# Shaping a minibinder against ribonuclease VapC

Target, ribonuclease VapC from Bacillota: MERVMVDTSAVYALLDRSDKRHAQAKKLLHHLRVTSAPILLTNFVVAECHALIAGRLGPDLGRAWLRGLVWPVERVTEEDENRAREIILTYEDKSFSYTDATTFALMERLNIGTVFAFDIHFAQFGFRLLRD

Starting binder, 94 residues: GLRRLAEALRAQFRRDLRGFLALLEAFEQRAAEIRRAGGPDEAEQLDELYWDVTETLVDDMADIFETYEAARRARRAMGVPPEEADAEIFRPDQ

Predicted starting complex, target first:
């Protein structure tokens, strides 16, 4: 069964009912559950999620989110970071963040082709956005 | 009025957060029980528990986020400066 990477944009869409993608995000999360898809996040995505949640909603909720994060967290390696810097420097016409680029590099290394995300940058780099 | 609504929403936010943290503790205790038992179904049992945690976290945090935003809107409508309104909502009871 193919692994699915989870991006910050999906995490946030799940937590904010006013986000226009909230209903779709919930539907996709349910799809992952019923198909028993293996999911993971990178340690950089975890850091980004925590910063957004703690900054937007306060430190208590940021801590709660970390306690509730039960899925595998894949460590970004030095080689992933070297590749991420190469990606950013090569794609001069794109505004890939360092977090995005490390996710791209890790997905390449682990042969993960699908991401649960609403960030178009993943499709621009060539990954498949999760659909139901 | 607005002050009473803002106070009620802050109180609701704090109650919901406390309840959610208690629920997470219960999930952690259940995971420990499953691991100690160590039966042939351990991986399946943990997977189901982790999905229950995930869906509970999503639903409860979305509710808490909605209550927080309502409290913030009520305090801004009263003329409270944004940084003060946010600080009051986040501050734990002392």
């Amino acid at each position: 069964m193919e692994r699915v990477m989870v991006d910050t944009s999906a995490v946030y869409a799940l937590l904010d009912r006013s986000d226009k993608r909230h209903a779709q995000a919930k539907k996709l999360l349910h799809h992952l559950r019923v198909t028993s898809a293996p999911i993971l996040l990178t340690n950089f995505v975890v850091a980004e999620c925590h910063a957004l949640i703690a900054g937007r909603l306060g430190p208590d909720l940021g801590r709660a989110w970390l306690r509730g994060l039960v899925w595998p967290v894949e460590r970004v390696t030095e080689e992933d970071e070297n590749r991420a810097r190469e990606i950013i420097l090569t794609y001069e016409d794109k505004s890939f963040s360092y977090t995005d680029a490390t996710t791209f590099a890790l997905m390449e290394r682990l042969n993960i082709g699908t991401v649960f995300a609403f960030d178009i940058h993943f499709a621009q780099f060539g990954f498949r956005l999760l659909r139901d | 009025g607005l002050r009473r609504l803002a106070e009620a929403l802050r109180a609701q936010f704090r109650r919901d957060l406390r309840g959610f943290l208690a629920l997470l503790e219960a999930f952690e205790q259940r995971a420990a029980e499953i691991r100690r038992a160590g039966g042939p179904d351990e991986a399946e049992q943990l997977d189901e528990l982790y999905w229950d945690v995930t869906e509970t976290l999503v639903d409860d945090m979305a509710d808490i986020f909605e209550t927080y935003e309502a409290a913030r809107r009520a305090r801004r409508a009263m003329g409270v400066p944004p940084e003060e309104a946010d600080a009051e909502i986040f501050r734990p009871d002392q």

The site is mostly helical. Its nonpolar surface includes target L14, L15, L29, L57, L61, W65 and W71, and its charges include target D16, R17, R33, R56, D60 and R67. The binder meets it mainly through helix 2, with additional contacts from helices 1 and 3.

All structures here, and all verdicts on binding, are computed rather than measured. Each round makes one or two swaps in the template, meaning the best design so far. Residues belong to the binder unless marked as the target's.

## Around target R67, R33 and R17

Q: Could you say whether, after E25S and E28M, the binder is predicted to attach better than before?

A: No, it is predicted to attach less well. E28 on helix 1 forms a salt bridge with target R67, which E25 only grazes. Neither replacement keeps a lasting contact, and the bridge from R14 to target D60 also goes. Removing negative charge beside an arginine is a plausible cause, though the swaps are not tested separately.

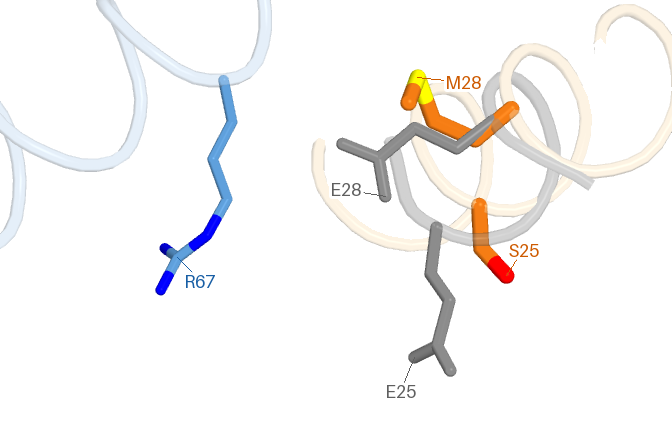
E28M and E25S beside target R67, with old side chains in gray, new ones in orange and target residues in blue. These views use one predicted model apiece and draw its polar contacts as dashes; the text goes by what most predictions agree on, which may be fewer bonds.

Q: Is the variant with W51I and F90I worth pursuing for binding?

A: No, its modelled binding is worse. W51 on helix 2 spreads across target L29, L32, R33 and W71, whereas isoleucine reaches only target R33 and S36. On helix 3, I90 merely brushes target L57 and G58, where F90 rests firmly. Either smaller side chain could account for the loss.

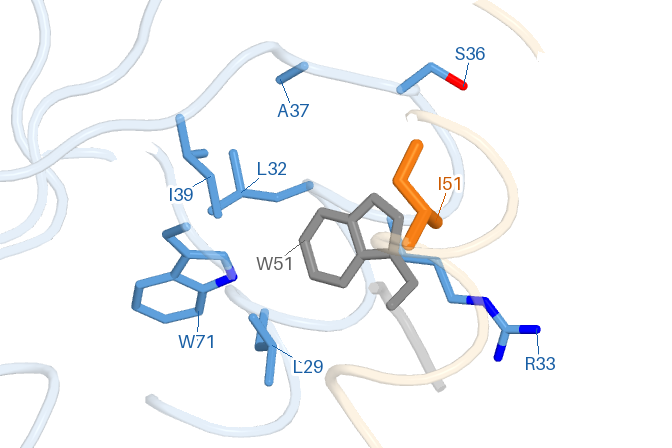
W51I among target L29, L32, R33, S36 and W71.

Q: Assume E28Q and D52K are introduced. Is binding predicted to drop?

A: Yes, it is predicted to drop. The salt bridges from E28 to target R67 and from D52 to target R33 both fade to glancing contacts. Glutamine keeps glutamate's length without its charge, and lysine brings a positive charge toward an arginine, so both look like poorer electrostatic partners.

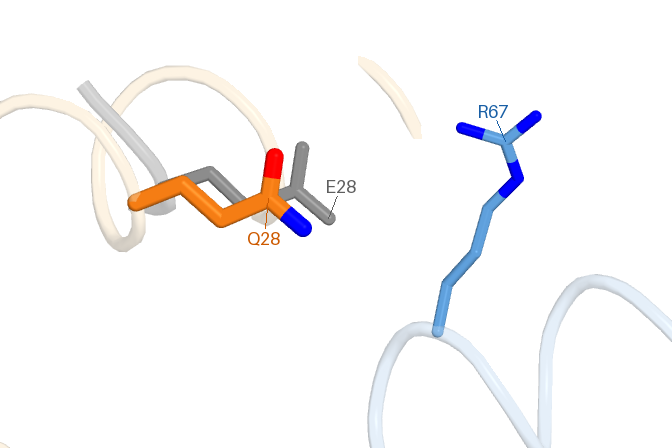
E28Q beside target R67.

Q: Does L24S raise, lower or preserve computed binding?

A: It lowers computed binding. L24 on helix 1 lies against target A64. Serine meets target R67 instead, and the bridges from E28 to target R67 and R14 to target D60 disappear. The leucine probably helps seat this helix so that its charges can pair.

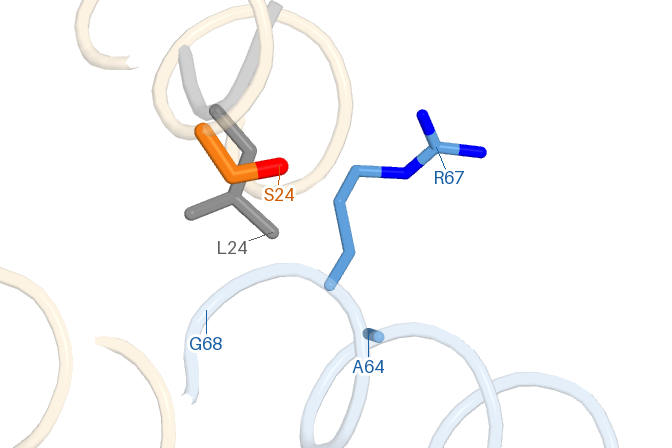
L24S with target A64, R67 and G68.

Q: Do D52T and A62Q do anything to binding at all?

A: Yes, they are expected to weaken it. T52 gives up the bridge to target R33. A62 sits against target R17 with a backbone hydrogen bond; glutamine still bonds to that residue and also reaches target L14, L15 and H22. Extra contacts do not ensure a gain, and either lost charge or crowding may outweigh them.

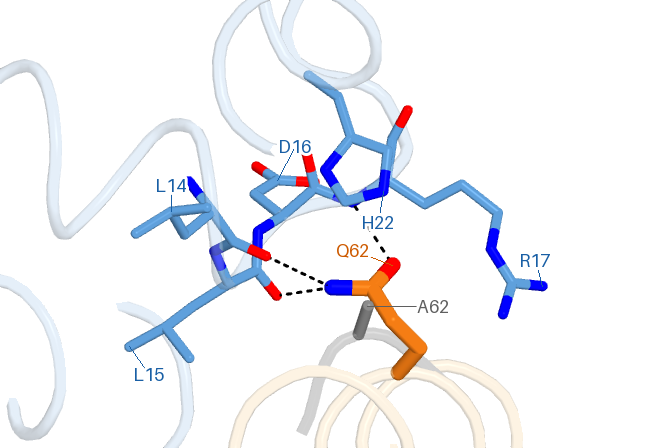
A62Q near target L14, L15, R17 and H22.

## Along the nonpolar surface, from target W71 to L15

Q: Does the variant with W51Y and L57E weaken or strengthen the association?

A: It greatly weakens the predicted association. In the template, W51 covers the patch around target L29 and W71, and binder L57 lies over target G68. The variant cannot be placed reliably, so its contacts are unknown. Burying a glutamate where a leucine fits would usually be costly.

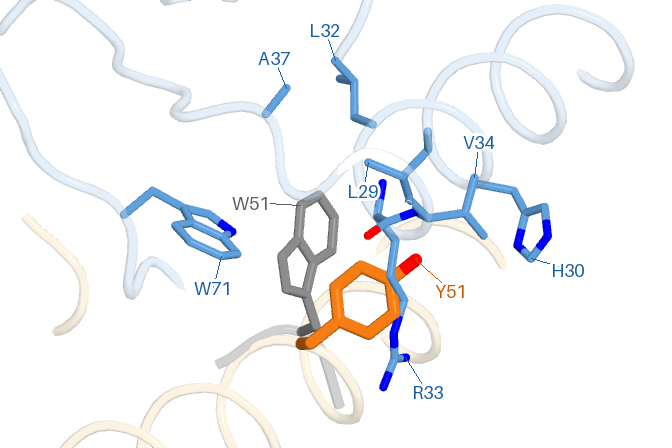
W51Y, laid onto the earlier design's pose, near target L29, L32, R33 and W71.

Q: After W51E and T54K, is the binder expected to attach better?

A: No, it is expected to attach far less well. The swaps remove the large ring at 51 and a threonine that touches target L29 and hydrogen-bonds to target W71. No trustworthy bound arrangement emerges. A reasonable inference is that this largely nonpolar patch accommodates charged side chains poorly.

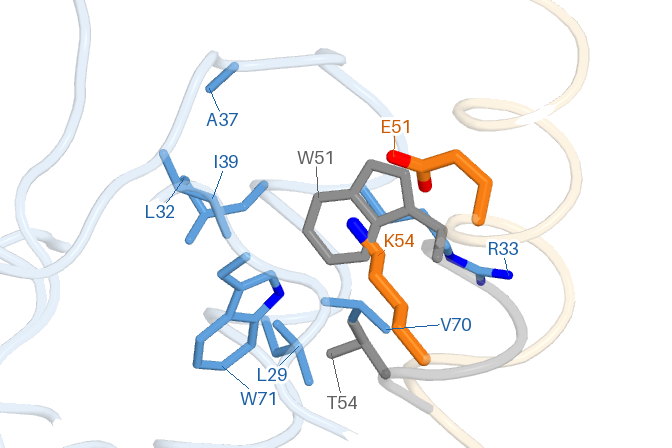
W51E and T54K near target L29, L32, R33 and W71.

Q: Is the variant with E28D and A62F worth pursuing?

A: No, its predicted binding is far worse. E28D shortens the acid that pairs with target R67, while A62F puts a bulky ring where alanine nestles against target R17. Crowding at that target loop seems likely, but the modelled complex is too uncertain to show it.

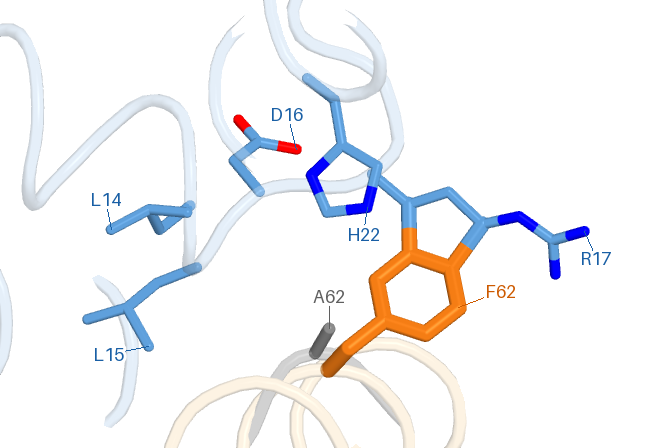
A62F near target L14, L15, R17 and H22.

Q: Suppose E28D and M61Y are introduced. Is binding predicted to drop?

A: Yes, a drop is predicted. D28 still bridges to target R67, which casts more suspicion on A62F in the previous round. M61 fits among target L15, I53, L61 and W65; tyrosine adds a hydrogen bond to the backbone of target L61 but loses target I53. Flexible methionine may fill this hollow better than a rigid ring.

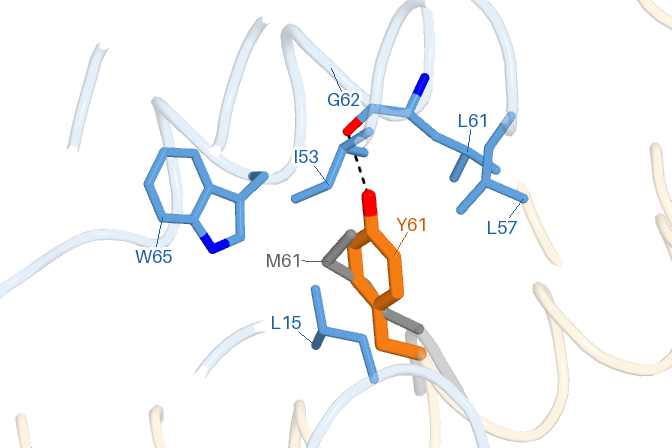
M61Y among target L15, I53, L61 and W65.

Q: Do F20Y and A62M raise, lower or preserve binding?

A: They sharply lower predicted binding. F20 on helix 1, which leans on target A64, gains a hydroxyl, and position 62 again grows beside target R17. There is no dependable placement from which to read new contacts. Every enlargement of A62 so far fares badly, suggesting limited room, although each comes with another swap.

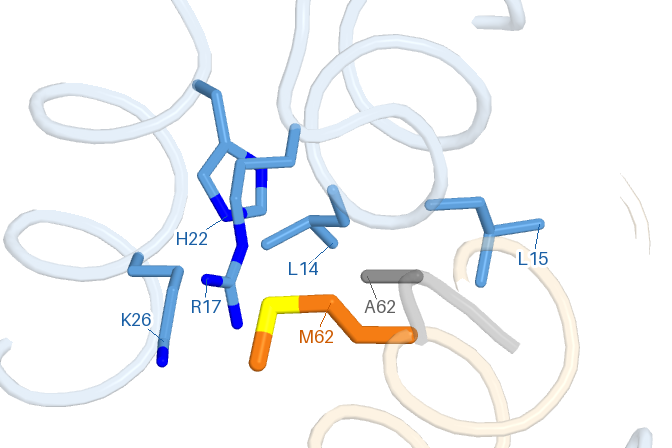
A62M near target L14, L15, R17, H22 and K26.

Q: Does W51Y on its own do anything to binding?

A: Yes, it weakens modelled binding. Tyrosine leaves the tryptophan's partners, target L29, L32, R33 and W71, and hydrogen-bonds to the backbone of target S36 and A37. These bonds apparently cannot replace broad nonpolar coverage. The loss is milder than with L57E included, implying that L57E does harm of its own there.

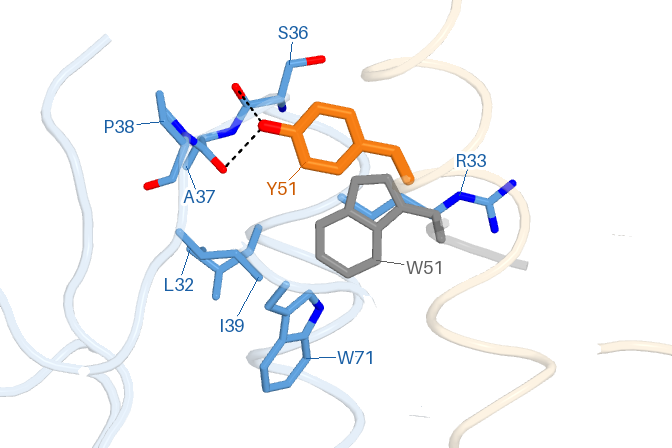
W51Y with target L32, R33, S36, A37 and W71.

Q: Does Y50N weaken or strengthen the association?

A: It strengthens the predicted association, and this variant replaces the starting design as the template. Asparagine on helix 2 touches target V70 and W71, just as tyrosine does. Elsewhere, R72 no longer sits close to the similarly positive target R56, but the local contacts do not explain the gain.

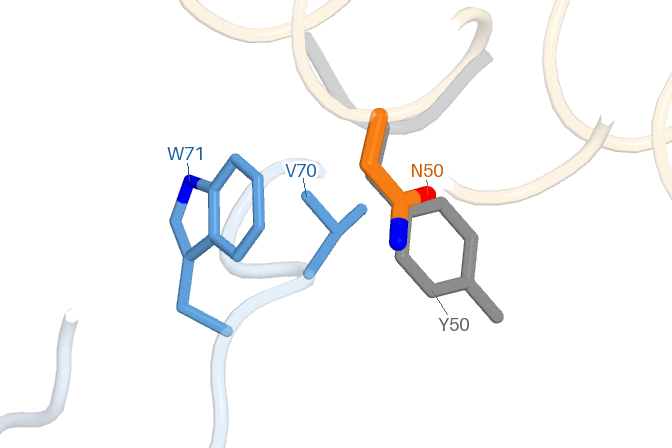
Y50N beside target V70 and W71.

## Charges facing helix 2: target D16 and R33

Q: Could you say whether F20L with F65K makes the binder attach better?

A: Yes, it is computed to attach better, and both swaps join the template. F65 contacts target Y12, L15, D16, R56 and L57. Lysine stays against target D16 and L57 and forms a salt bridge with the aspartate, although E69 loses its bridge to target R56. L20 only skims target L61 and A64, where F20 sits snugly. The new charge pair may drive the gain, but neither swap is isolated.

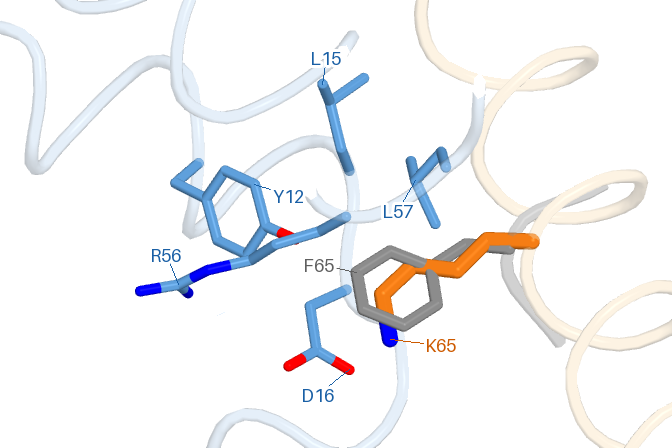
F65K with target Y12, L15, D16, R56 and L57.

Q: Is the E55D variant worth pursuing?

A: Not for binding, which is predicted to be about unchanged, so the template keeps E55. The shorter acid no longer lies along target R33 but retains the salt bridge to it. Charge seems to matter more than length here.

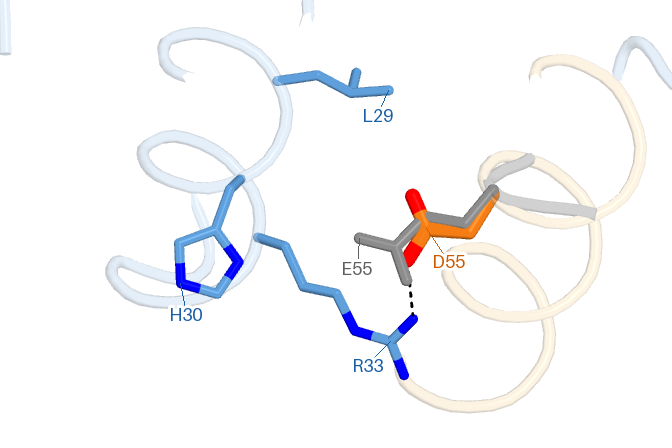
E55D near target L29, H30 and R33.

Q: Assume K65H and A71I are introduced. Is binding predicted to drop?

A: Yes, it is predicted to fall. Histidine remains against target D16 and L57 and bonds to the backbone of target L15, but the salt bridge is gone. Position 71 makes no lasting target contact in either form, so losing lysine's charge is the likelier explanation.

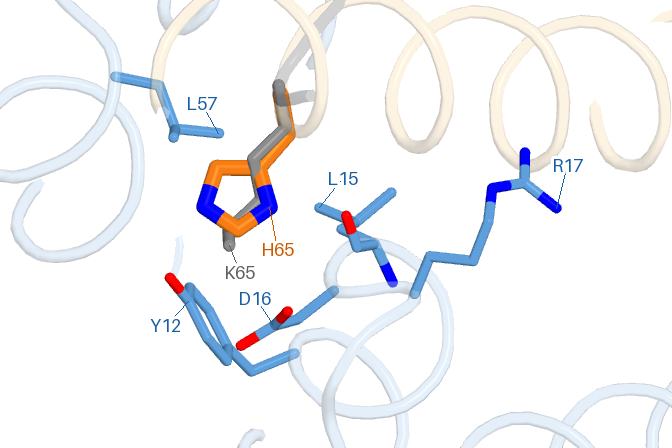
K65H near target L15, D16 and L57.

## Around target L57, L61 and L14

Q: Do F13Y and Y68I raise, lower or preserve binding?

A: They raise predicted binding, and both enter the template. Position 13 on helix 1 stays at the fringe, while I68 on helix 2 keeps the tyrosine's contact with target L57. R72 gains a hydrogen bond to the backbone of target R56, and L24 and E28 settle against target R67. The benefit may come from a small reseating that cannot be assigned to either swap.

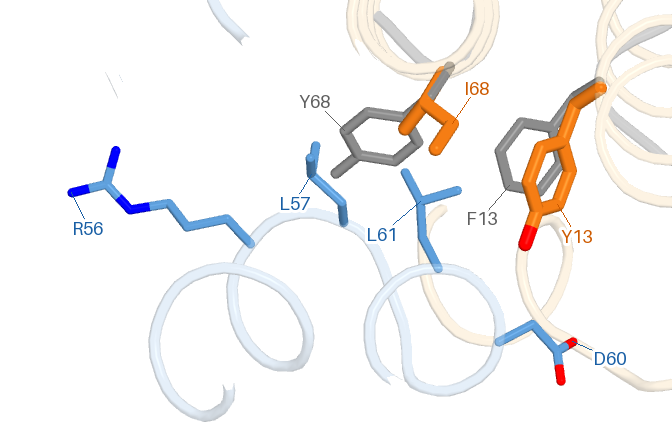
Y68I and F13Y with target R56, L57, D60 and L61.

Q: Do L17F and V58A do anything to binding at all?

A: Not really; the pair is predicted to be neutral, and the template stands. F17 keeps the leucine's contact with target D60 and adds target L61, while A58 largely withdraws from the valine's partner, target L14. A gain and a loss may cancel, or both may be minor.

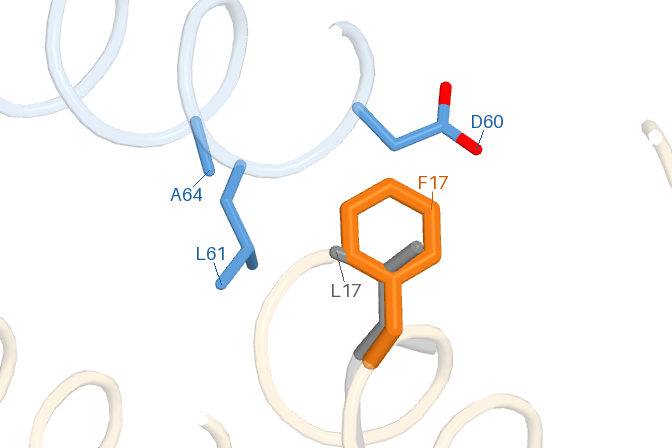
L17F near target D60, L61 and A64.

Q: Does the variant with E7A and V58I weaken or strengthen the association?

A: It is expected to do neither, so neither swap is kept. Position 7 has no regular target partner before or after, and I58 meets target L14 as valine does. The extra carbon appears tolerated without adding anything.

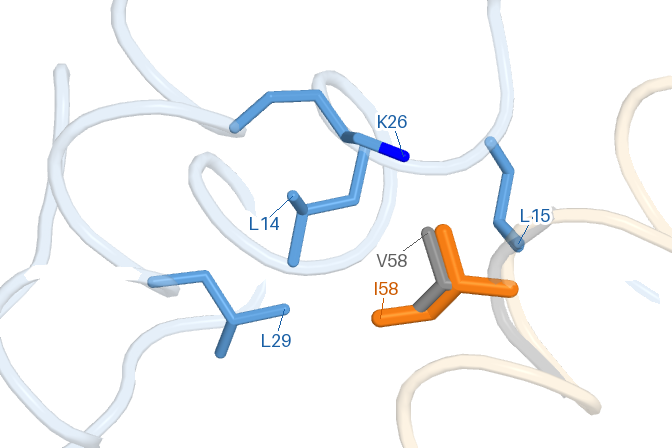
V58I near target L14, L15, K26 and L29.

## What this VapC surface wants

The best design carries F13Y, F20L, Y50N, F65K and Y68I. Its predicted binding is far better than that of the start, and its interface is modelled with confidence.

Best design: GLRRLAEALRAQYRRDLRGLLALLEAFEQRAAEIRRAGGPDEAEQLDELNWDVTETLVDDMADIKETIEAARRARRAMGVPPEEADAEIFRPDQ

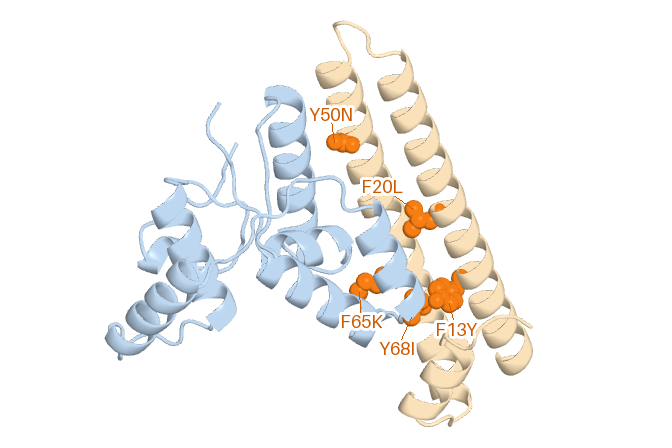
The whole final complex, with the target in pale blue, the binder in pale orange and side chains that differ from the start as orange spheres.

The predictions favor a largely nonpolar face on helix 2: tryptophan at 51 over target L29, L32 and W71, threonine at 54 bonding to target W71, leucine at 57 against target G68, and methionine at 61 reaching target I53. Alanine suits position 62, and leucine at 24 supports helix 1. Of these, only W51 and L24 are backed by single swaps.

Around that face, they favor complementary charges: an acid at 28 for target R67, acids at 52 and 55 for target R33, and lysine at 65 for target D16. Asparagine is preferred to tyrosine at 50, positions 20 and 68 can take aliphatic side chains, and position 58 appears tolerant of modest size changes.

They argue against replacing W51, putting charge at 54 or 57, placing tyrosine at 61, enlarging A62, or removing the acids that face target R33 and R67. Much of this advice rests on paired swaps, and real binding remains untested.